Side-chain substitutions in a minibinder against a NADAR domain-containing protein

The target is a NADAR domain-containing protein from Dikarya, possibly a single domain of it.

Target sequence: MPSKRQRQPKTGESPDSPPNGPIYFWKPEQPHGFLGQWYESEFTVSQLNDAGEHVEIKYKNCEHYMMHRKGILFAPDDSTTQEILSAGKPVPSPRTLKSLGRQIPNFDEDIWKKERLKIVVEGNYLKFTQNEDLRAQLLATGDRELVEASPRDRIWGVGFGAKNAEAQRHRWGLNLLGKALMEVRDRIRNEERMGSEEPEDAESPRVKRRKS

Starting minibinder sequence: DFLDSLGLTEDVMEAMYDIMNMFDYDNEELRELLDLAYDGEADEKQKEEVMKIFKKYLKENPEAYEEFKRLLEQ

The predicted pose of the binder on its target:
């Protein structure tokens, strides 16, 4: 399991002539791996407990967040949901997390399909707003299409590896992670623009978001 | 021959997934065994079963066989 916390230099892409094609990502140790759910990227959520006290919940990565939120959605009081949270301390095991996710009782696929994209958007928003270096890397992707090039996943990814994904575009799965990341990127960019400008005369966000 | 010389390496398994998606090969048994093998949870009999099922598919589907070879080339 890769445990790199430092930024890796962009692999082979020229900073002098930004590429215009899609960004394909998958494993944390591969190019653009910072975009993946398993990339180690701690973030916290503050929430009120039953006693009205603020508690911080720490997540090790977006997959940890997604599994815990899945547990809350279907079985908030079940021991599996609490175990998912504990499995993230100190380092989440992908095998353990996947197993616990499958054990969540009362799972309803139709409900999950309605909620999963929002949950992943929320987790990635926290990841990229609480980690300044990752935020910068996400914004540096400009307006490029973000594509999870996983051969194993046609829901969150496109179902093809990076070498084959473009040629198989007509057969892509949903790429929900790519869509979530592009939504998060747009949201962060818009918030930076509004935060650095007085709300005077609003110019078209699309013009500002596209290039400058 | 070619197929008999293959190990169930990560690259080989990833190509298997690609082929199943390229050709809409819907085989739940193979998918489950392949997932176990890819995650390092398969025993040797399960790995042999992955190869057995996939080789049978490729022999019955020459276009898929050629694409599989291309993905692994080279």
């Amino acid at each position: 399991m890769p445990s790199k916390r430092q930024r890796q230099p962009k692999t082979g892409e020229s900073p002098d002539s930004p590429p215009n094609g899609p960004i394909y990502f998958w494993k944390p140790e591969q190019p653009h791996g910072f975009l993946g759910q398993w990339y180690e990227s701690e973030f916290t959520v503050s929430q009120l407990n039953d006693a009205g006290e603020h508690v911080e919940i720490k997540y090790k990565n977006c997959e940890h967040y997604m599994m815990h939120r899945k547990g809350i959605l279907f079985a908030p009081d079940d021991s599996t949901t609490q175990e998912i949270l504990s499995a993230g301390k100190p380092v989440p095991s992908p095998r353990t997390l996947k197993s616990l996710g499958r054990q969540i009782p009362n799972f309803d696929e139709d409900i999950w399909k309605k909620e999963r994209l929002k949950i992943v958007v929320e987790g990635n928003y926290l990841k990229f707003t609480q980690n300044e270096d990752l935020r910068a890397q996400l914004l540096a992707t400009g307006d490029r299409e973000l594509v999870e090039a996983s051969p194993r996943d046609r829901i969150w990814g496109v179902g093809f590896g990076a070498k084959n994904a473009e040629a198989q575009r007509h057969r892509w799965g949903l790429n929900l992670l790519g869509k979530a990341l592009m939504e998060v990127r747009d949201r962060i960019r818009n918030e930076e623009r509004m935060g650095s400008e007085e709300p005077e005369d609003a110019e078209s966000p699309r013009v500002k978001r596209r290039k400058s | 021959d070619f197929l008999d010389s293959l190990g169930l390496t990560e690259d080989v398994m990833e190509a298997m997934y690609d082929i199943m998606n390229m050709f809409d090969y819907d085989n739940e048994e193979l998918r489950e065994l392949l997932d176990l093998a890819y995650d390092g949870e398969a025993d040797e009999k399960q790995k042999e079963e992955v190869m057995k099922i996939f080789k049978k598919y490729l022999k019955e589907n020459p276009e898929a066989y050629e694409e599989f070879k291309r993905l692994l080339e080279q």

All structures and outcomes here are computed rather than measured, with each effect judged by comparing predicted interfaces.

The first trial checks Y38Q in silico, and it looks like a large downgrade from the starting design. In the binder's second helix, Y38 hydrogen-bonds to target K27 and rests against target R152. Glutamine instead touches target W26 and hydrogen-bonds to R152. Binder D35 gains some packing against that arginine, but binder Y17 and R31 lose their hydrogen bonds to it, suggesting that the ring helps organize its neighbors. The starting design remains the running best.

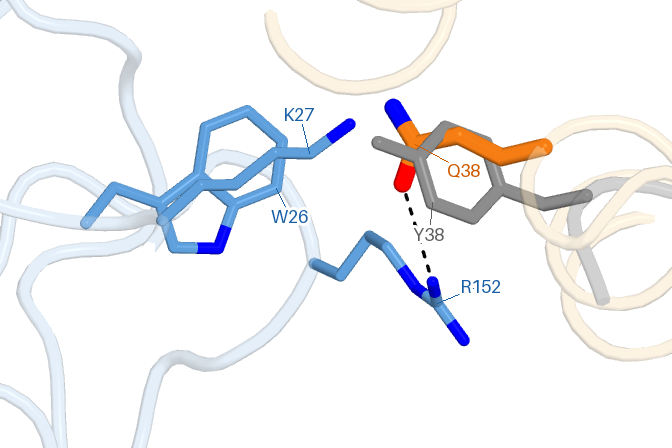
Y38Q beside target W26, K27 and R152, with the old side chain in gray, the new one in orange and target residues in blue. Each close-up shows one of several predicted models, with close polar atoms joined by dashes; some don't hold up in repeat predictions, and the text doesn't count them.

Bearing the D35L substitution, the binder is predicted to bind much less strongly. D35, also in the second helix, forms a salt bridge with target R152, which uncharged leucine cannot do. The variant has no reliably predicted pose, so blaming the lost charge is an inference.

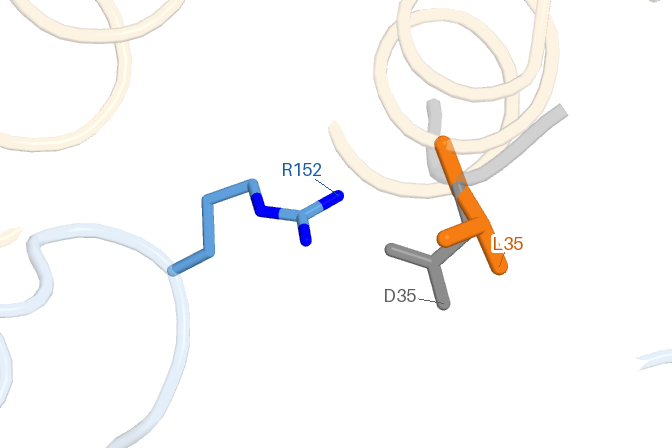
D35L shown with target R152.

The predicted annotation for E41Y is affinity-reducing. This binder loop position trades a salt bridge with target R95 for packing against the same residue. An aromatic ring can lie against arginine, but here it seems a poorer partner than a negative charge.

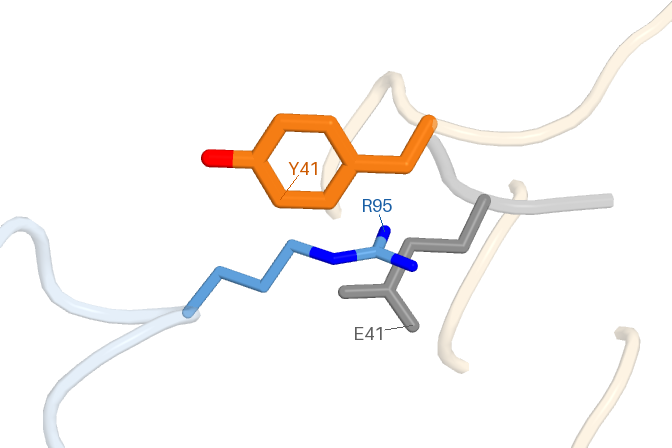
E41Y shown with target R95.

With Y17E, the binder likely ranks far below the running best. Y17, in the first helix, lies against target P151 and R152 and hydrogen-bonds to the latter. Glutamate still touches both, but that bond disappears, along with binder R31's hydrogen bond to the R152 backbone and binder D39's salt bridge to R152. Adding an acid near an arginine can apparently cost more than it offers when other partners already surround it.

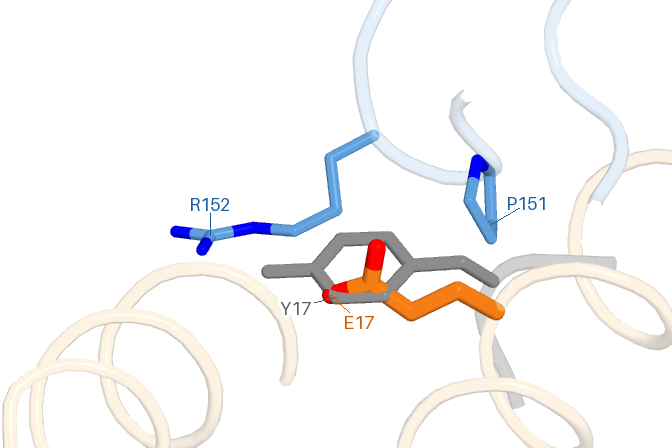
Y17E shown with target P151 and R152.

Checked in silico, Y38L looks like a large downgrade. Leucine preserves the packing against target R152 but has no hydroxyl to offer target K27. As with glutamine at this position, binder Y17 and R31 lose their hydrogen bonds to R152. Neither a polar nor a hydrophobic replacement seems able to do the whole job of tyrosine.

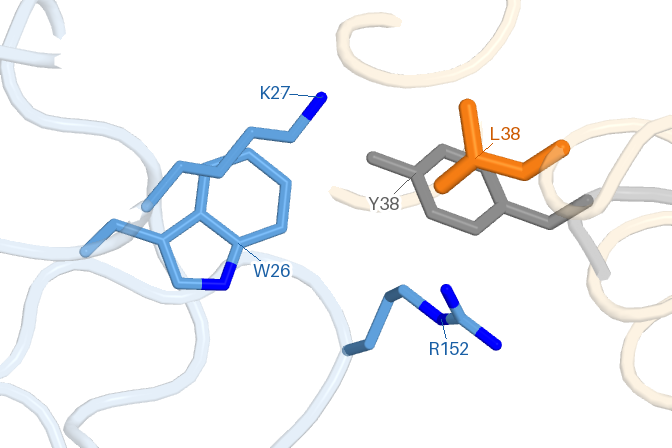
Y38L shown with target W26, K27 and R152.

Carrying M22V, the binder is expected to bind much more weakly. M22, in the first helix, nestles against target F160 and Q168, while its backbone hydrogen-bonds to target R171. Valine keeps the F160 contact and the backbone bond but no longer reaches Q168. Its shortness may matter, as may its branching next to the backbone, which helices tend to disfavor.

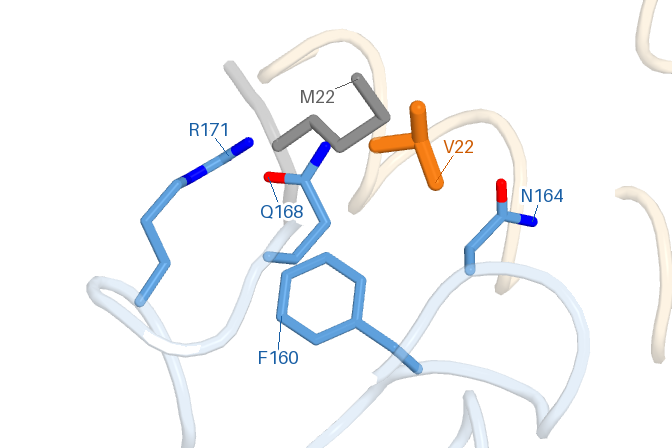
M22V shown with target F160, N164, Q168 and R171.

For Y17L, the computed effect is reduced affinity. Leucine maintains contact with target P151 and R152 but gives up tyrosine's hydrogen bond. Two more hydrogen bonds go with it, from binder R31 to the R152 backbone and from binder Y38 to target K27. The penalty is milder than with glutamate, perhaps because binder D39 keeps its salt bridge.

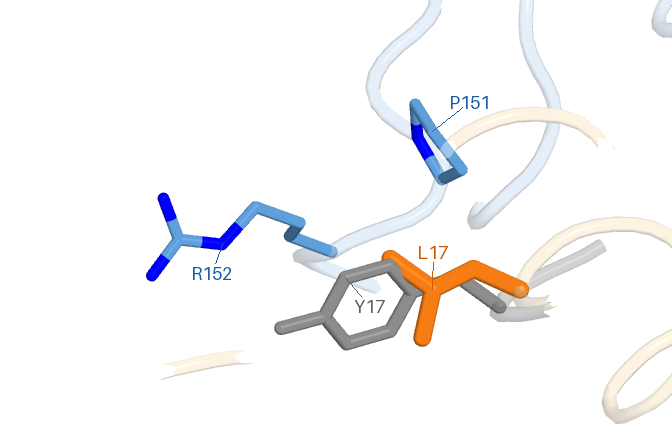
Y17L shown with target P151 and R152.

With D35Q, the design likely falls far below the running best. Glutamine can form hydrogen bonds, but it lacks the charge that pairs aspartate with target R152. Once again the binder cannot be placed with confidence. That both leucine and glutamine fare so poorly points to a need for the charge, or for aspartate's compact shape.

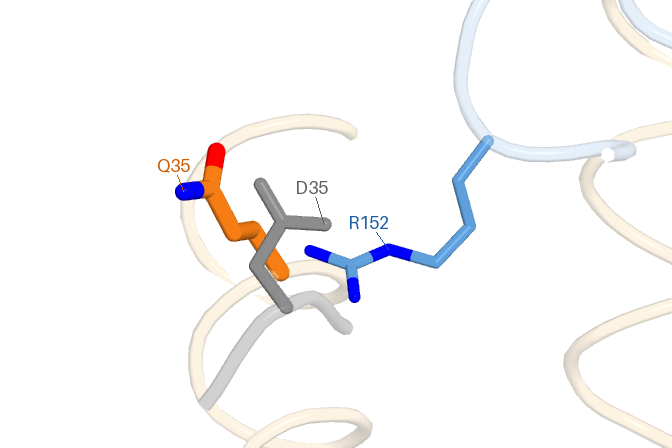
D35Q shown with target R152.

An in silico check of D39H suggests a large downgrade. D39 sits one helical turn from binder D35 and makes its own salt bridge to target R152. The variant's pose is too uncertain to read contacts from, but histidine is bulkier and mostly neutral, so loss of that pairing is a plausible cause.

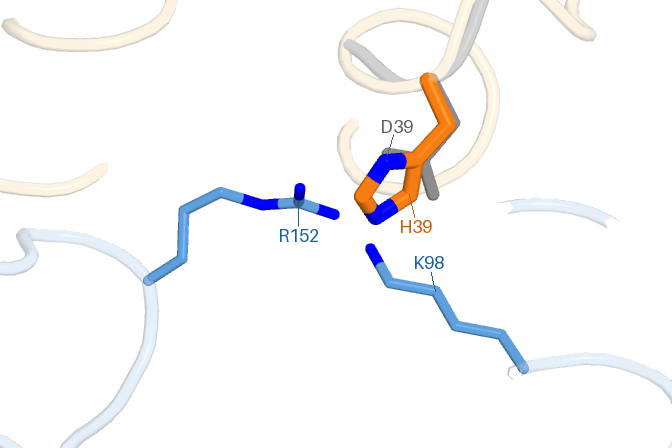
D39H, overlaid on the earlier design's pose, shown with target K98 and R152.

Bearing D24N, the binder is predicted to bind with about the same strength. In the loop after the first helix, D24 forms a salt bridge with target R171, whereas asparagine only grazes that residue. This bridge seems to contribute little, possibly because water competes for it. The substitution is not kept.

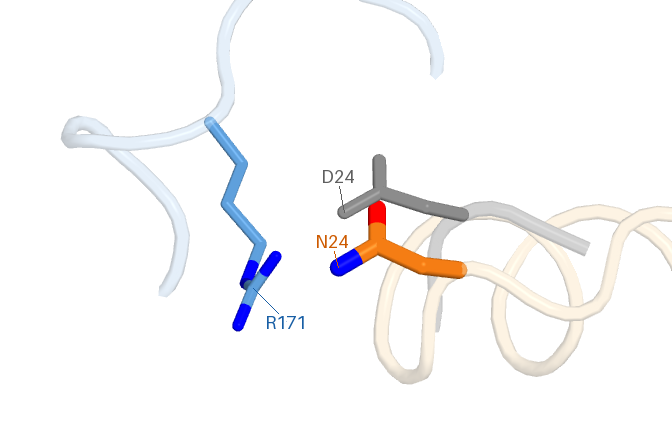
D24N shown with target R171.

M22I is annotated as strongly affinity-reducing in the prediction. Isoleucine retains the packing against target F160 and Q168 and the backbone bond to target R171, and even adds packing against R171. The contacts therefore do not explain the drop. Like valine, though, isoleucine branches at its beta carbon, which makes shape a better shared explanation than reach.

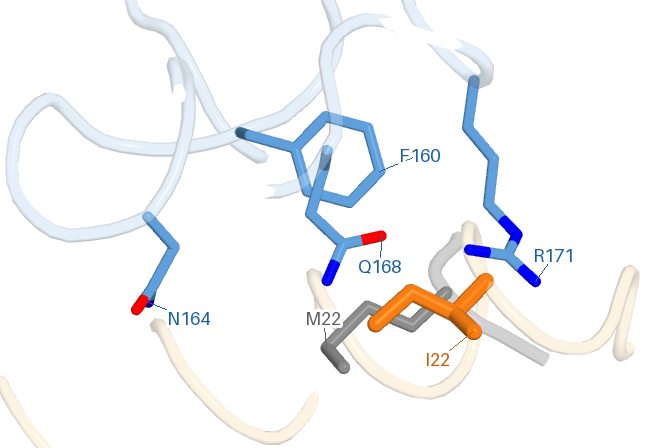
M22I shown with target F160, N164, Q168 and R171.

With L71I, the binder likely ranks above the running best, which is still the starting design. Both side chains touch target N164 from the binder's fourth helix, and the differences appear elsewhere. Binder M22 now also touches N164, while binder Q74 hydrogen-bonds to N164 and, through its backbone, to target K163. The new shape may settle the binder's C-terminal end against the target. L71I is carried forward.

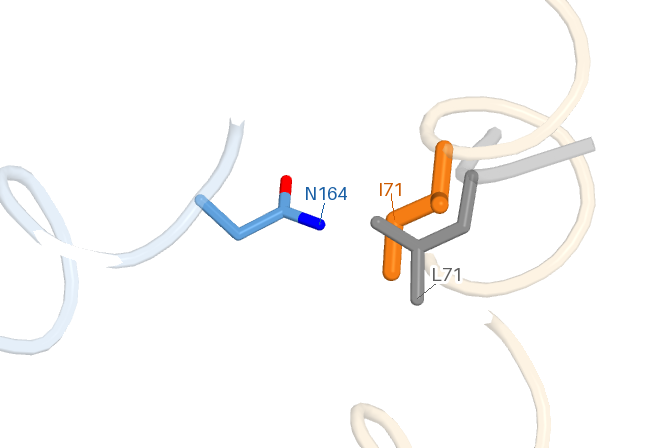
L71I shown with target N164.

Checked in silico on top of L71I, D18E looks like an upgrade. In the first helix, D18 lies against target F160 and hydrogen-bonds to target N164 and the backbone of target G161. Glutamate keeps all of this and adds packing against target P151 and N164. Binder N21 gains packing against target R154, while binder I71 loses touch with N164. The extra methylene probably fills the site better while offering the same acidic group. D18E joins the running best.

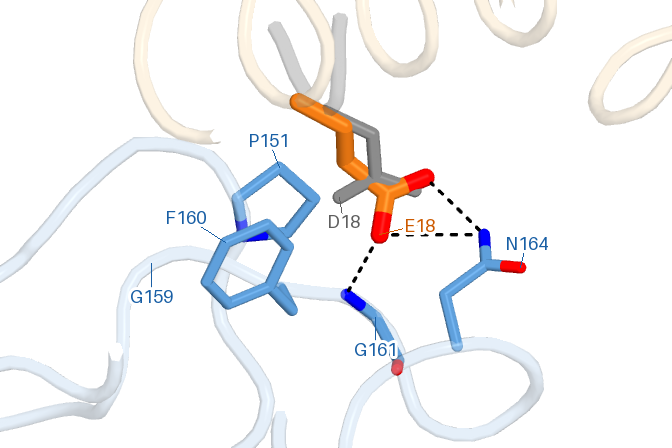
D18E shown with target P151, G159, F160, G161 and N164.

Carrying N21Y, the binder is expected to bind less strongly. From the first helix, N21 hydrogen-bonds to the target backbone at P151 and G159 and leans on target R154 and F160. Tyrosine spreads across target R154, G159, F160 and R171, and its hydrogen bonds go to the target backbone at R171 and G173 instead. The broader contact apparently does not make up for the small amide's original bonds, so asparagine stays.

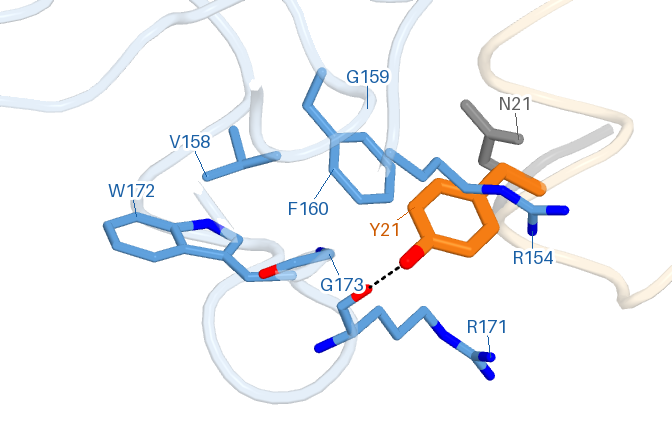
N21Y shown with target R154, G159, F160, R171 and G173.

The predicted annotation for E10K is roughly affinity-neutral. In the first helix, a salt bridge with target K27 gives way to two positive charges close together, so the contacts alone would suggest a penalty. Flexible lysines may ease the repulsion, and binder E14 still pairs with K27. The running best keeps E10.

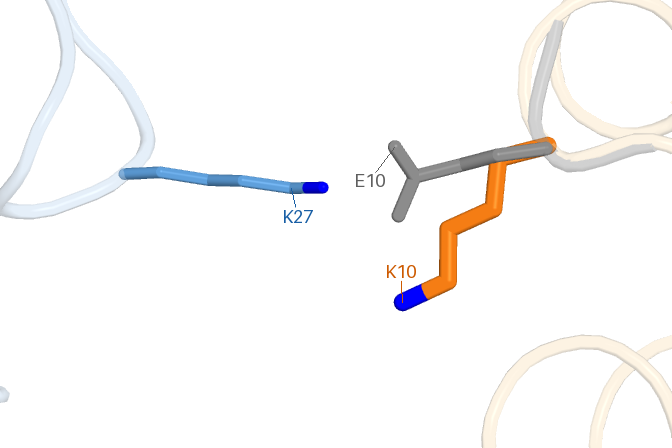
E10K shown with target K27.

With M22K, the binder likely ranks alongside the running best. Lysine reproduces methionine's packing against target F160 and Q168 and its backbone bond to target R171. Set beside valine and isoleucine, this suggests that a long, unbranched chain matters more here than overall hydrophobicity. Methionine is retained.

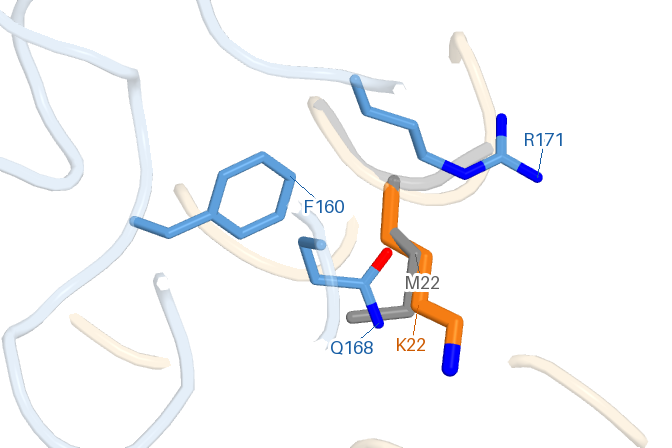
M22K shown with target F160, Q168 and R171.

The best design of the series is D18E/L71I, which has a confidently modelled interface and is predicted to rank far above the start.

Final sequence: DFLDSLGLTEDVMEAMYEIMNMFDYDNEELRELLDLAYDGEADEKQKEEVMKIFKKYLKENPEAYEEFKRILEQ

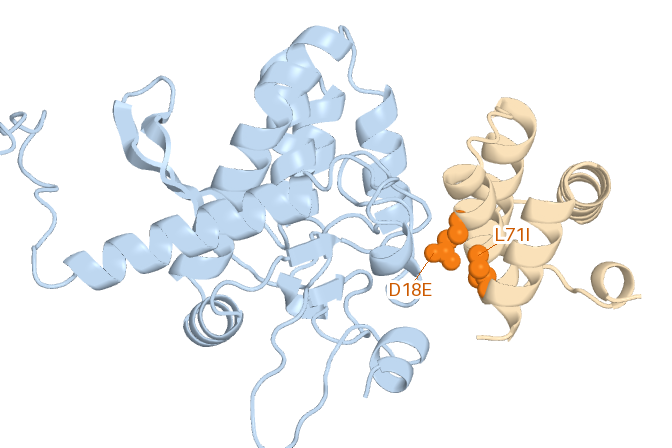
The whole final complex, with the target in pale blue, the binder in pale orange and the D18E/L71I side chains as orange spheres.

The predictions favor a binder that surrounds target R152, with tyrosines at binder positions 17 and 38 to combine packing with hydrogen bonding, and aspartates at 35 and 39 to pair with its charge. Around target F160, they favor glutamate over aspartate at binder position 18, a small amide that bonds to the target backbone at 21, and a long, unbranched side chain at 22. Isoleucine is preferred to leucine at binder position 71, apparently for indirect reasons: in the final complex, it is R70 and Q74 that reach target N164 from that end of the binder.

Salt bridges differ in their predicted value. Binder E41 is worth keeping opposite target R95, while binder positions 10 and 24 each tolerate the loss of their acid. The changes to avoid, on these predictions, are replacing the tyrosines or aspartates around target R152, putting a bulky ring at binder position 21, and placing a beta-branched residue at binder position 22.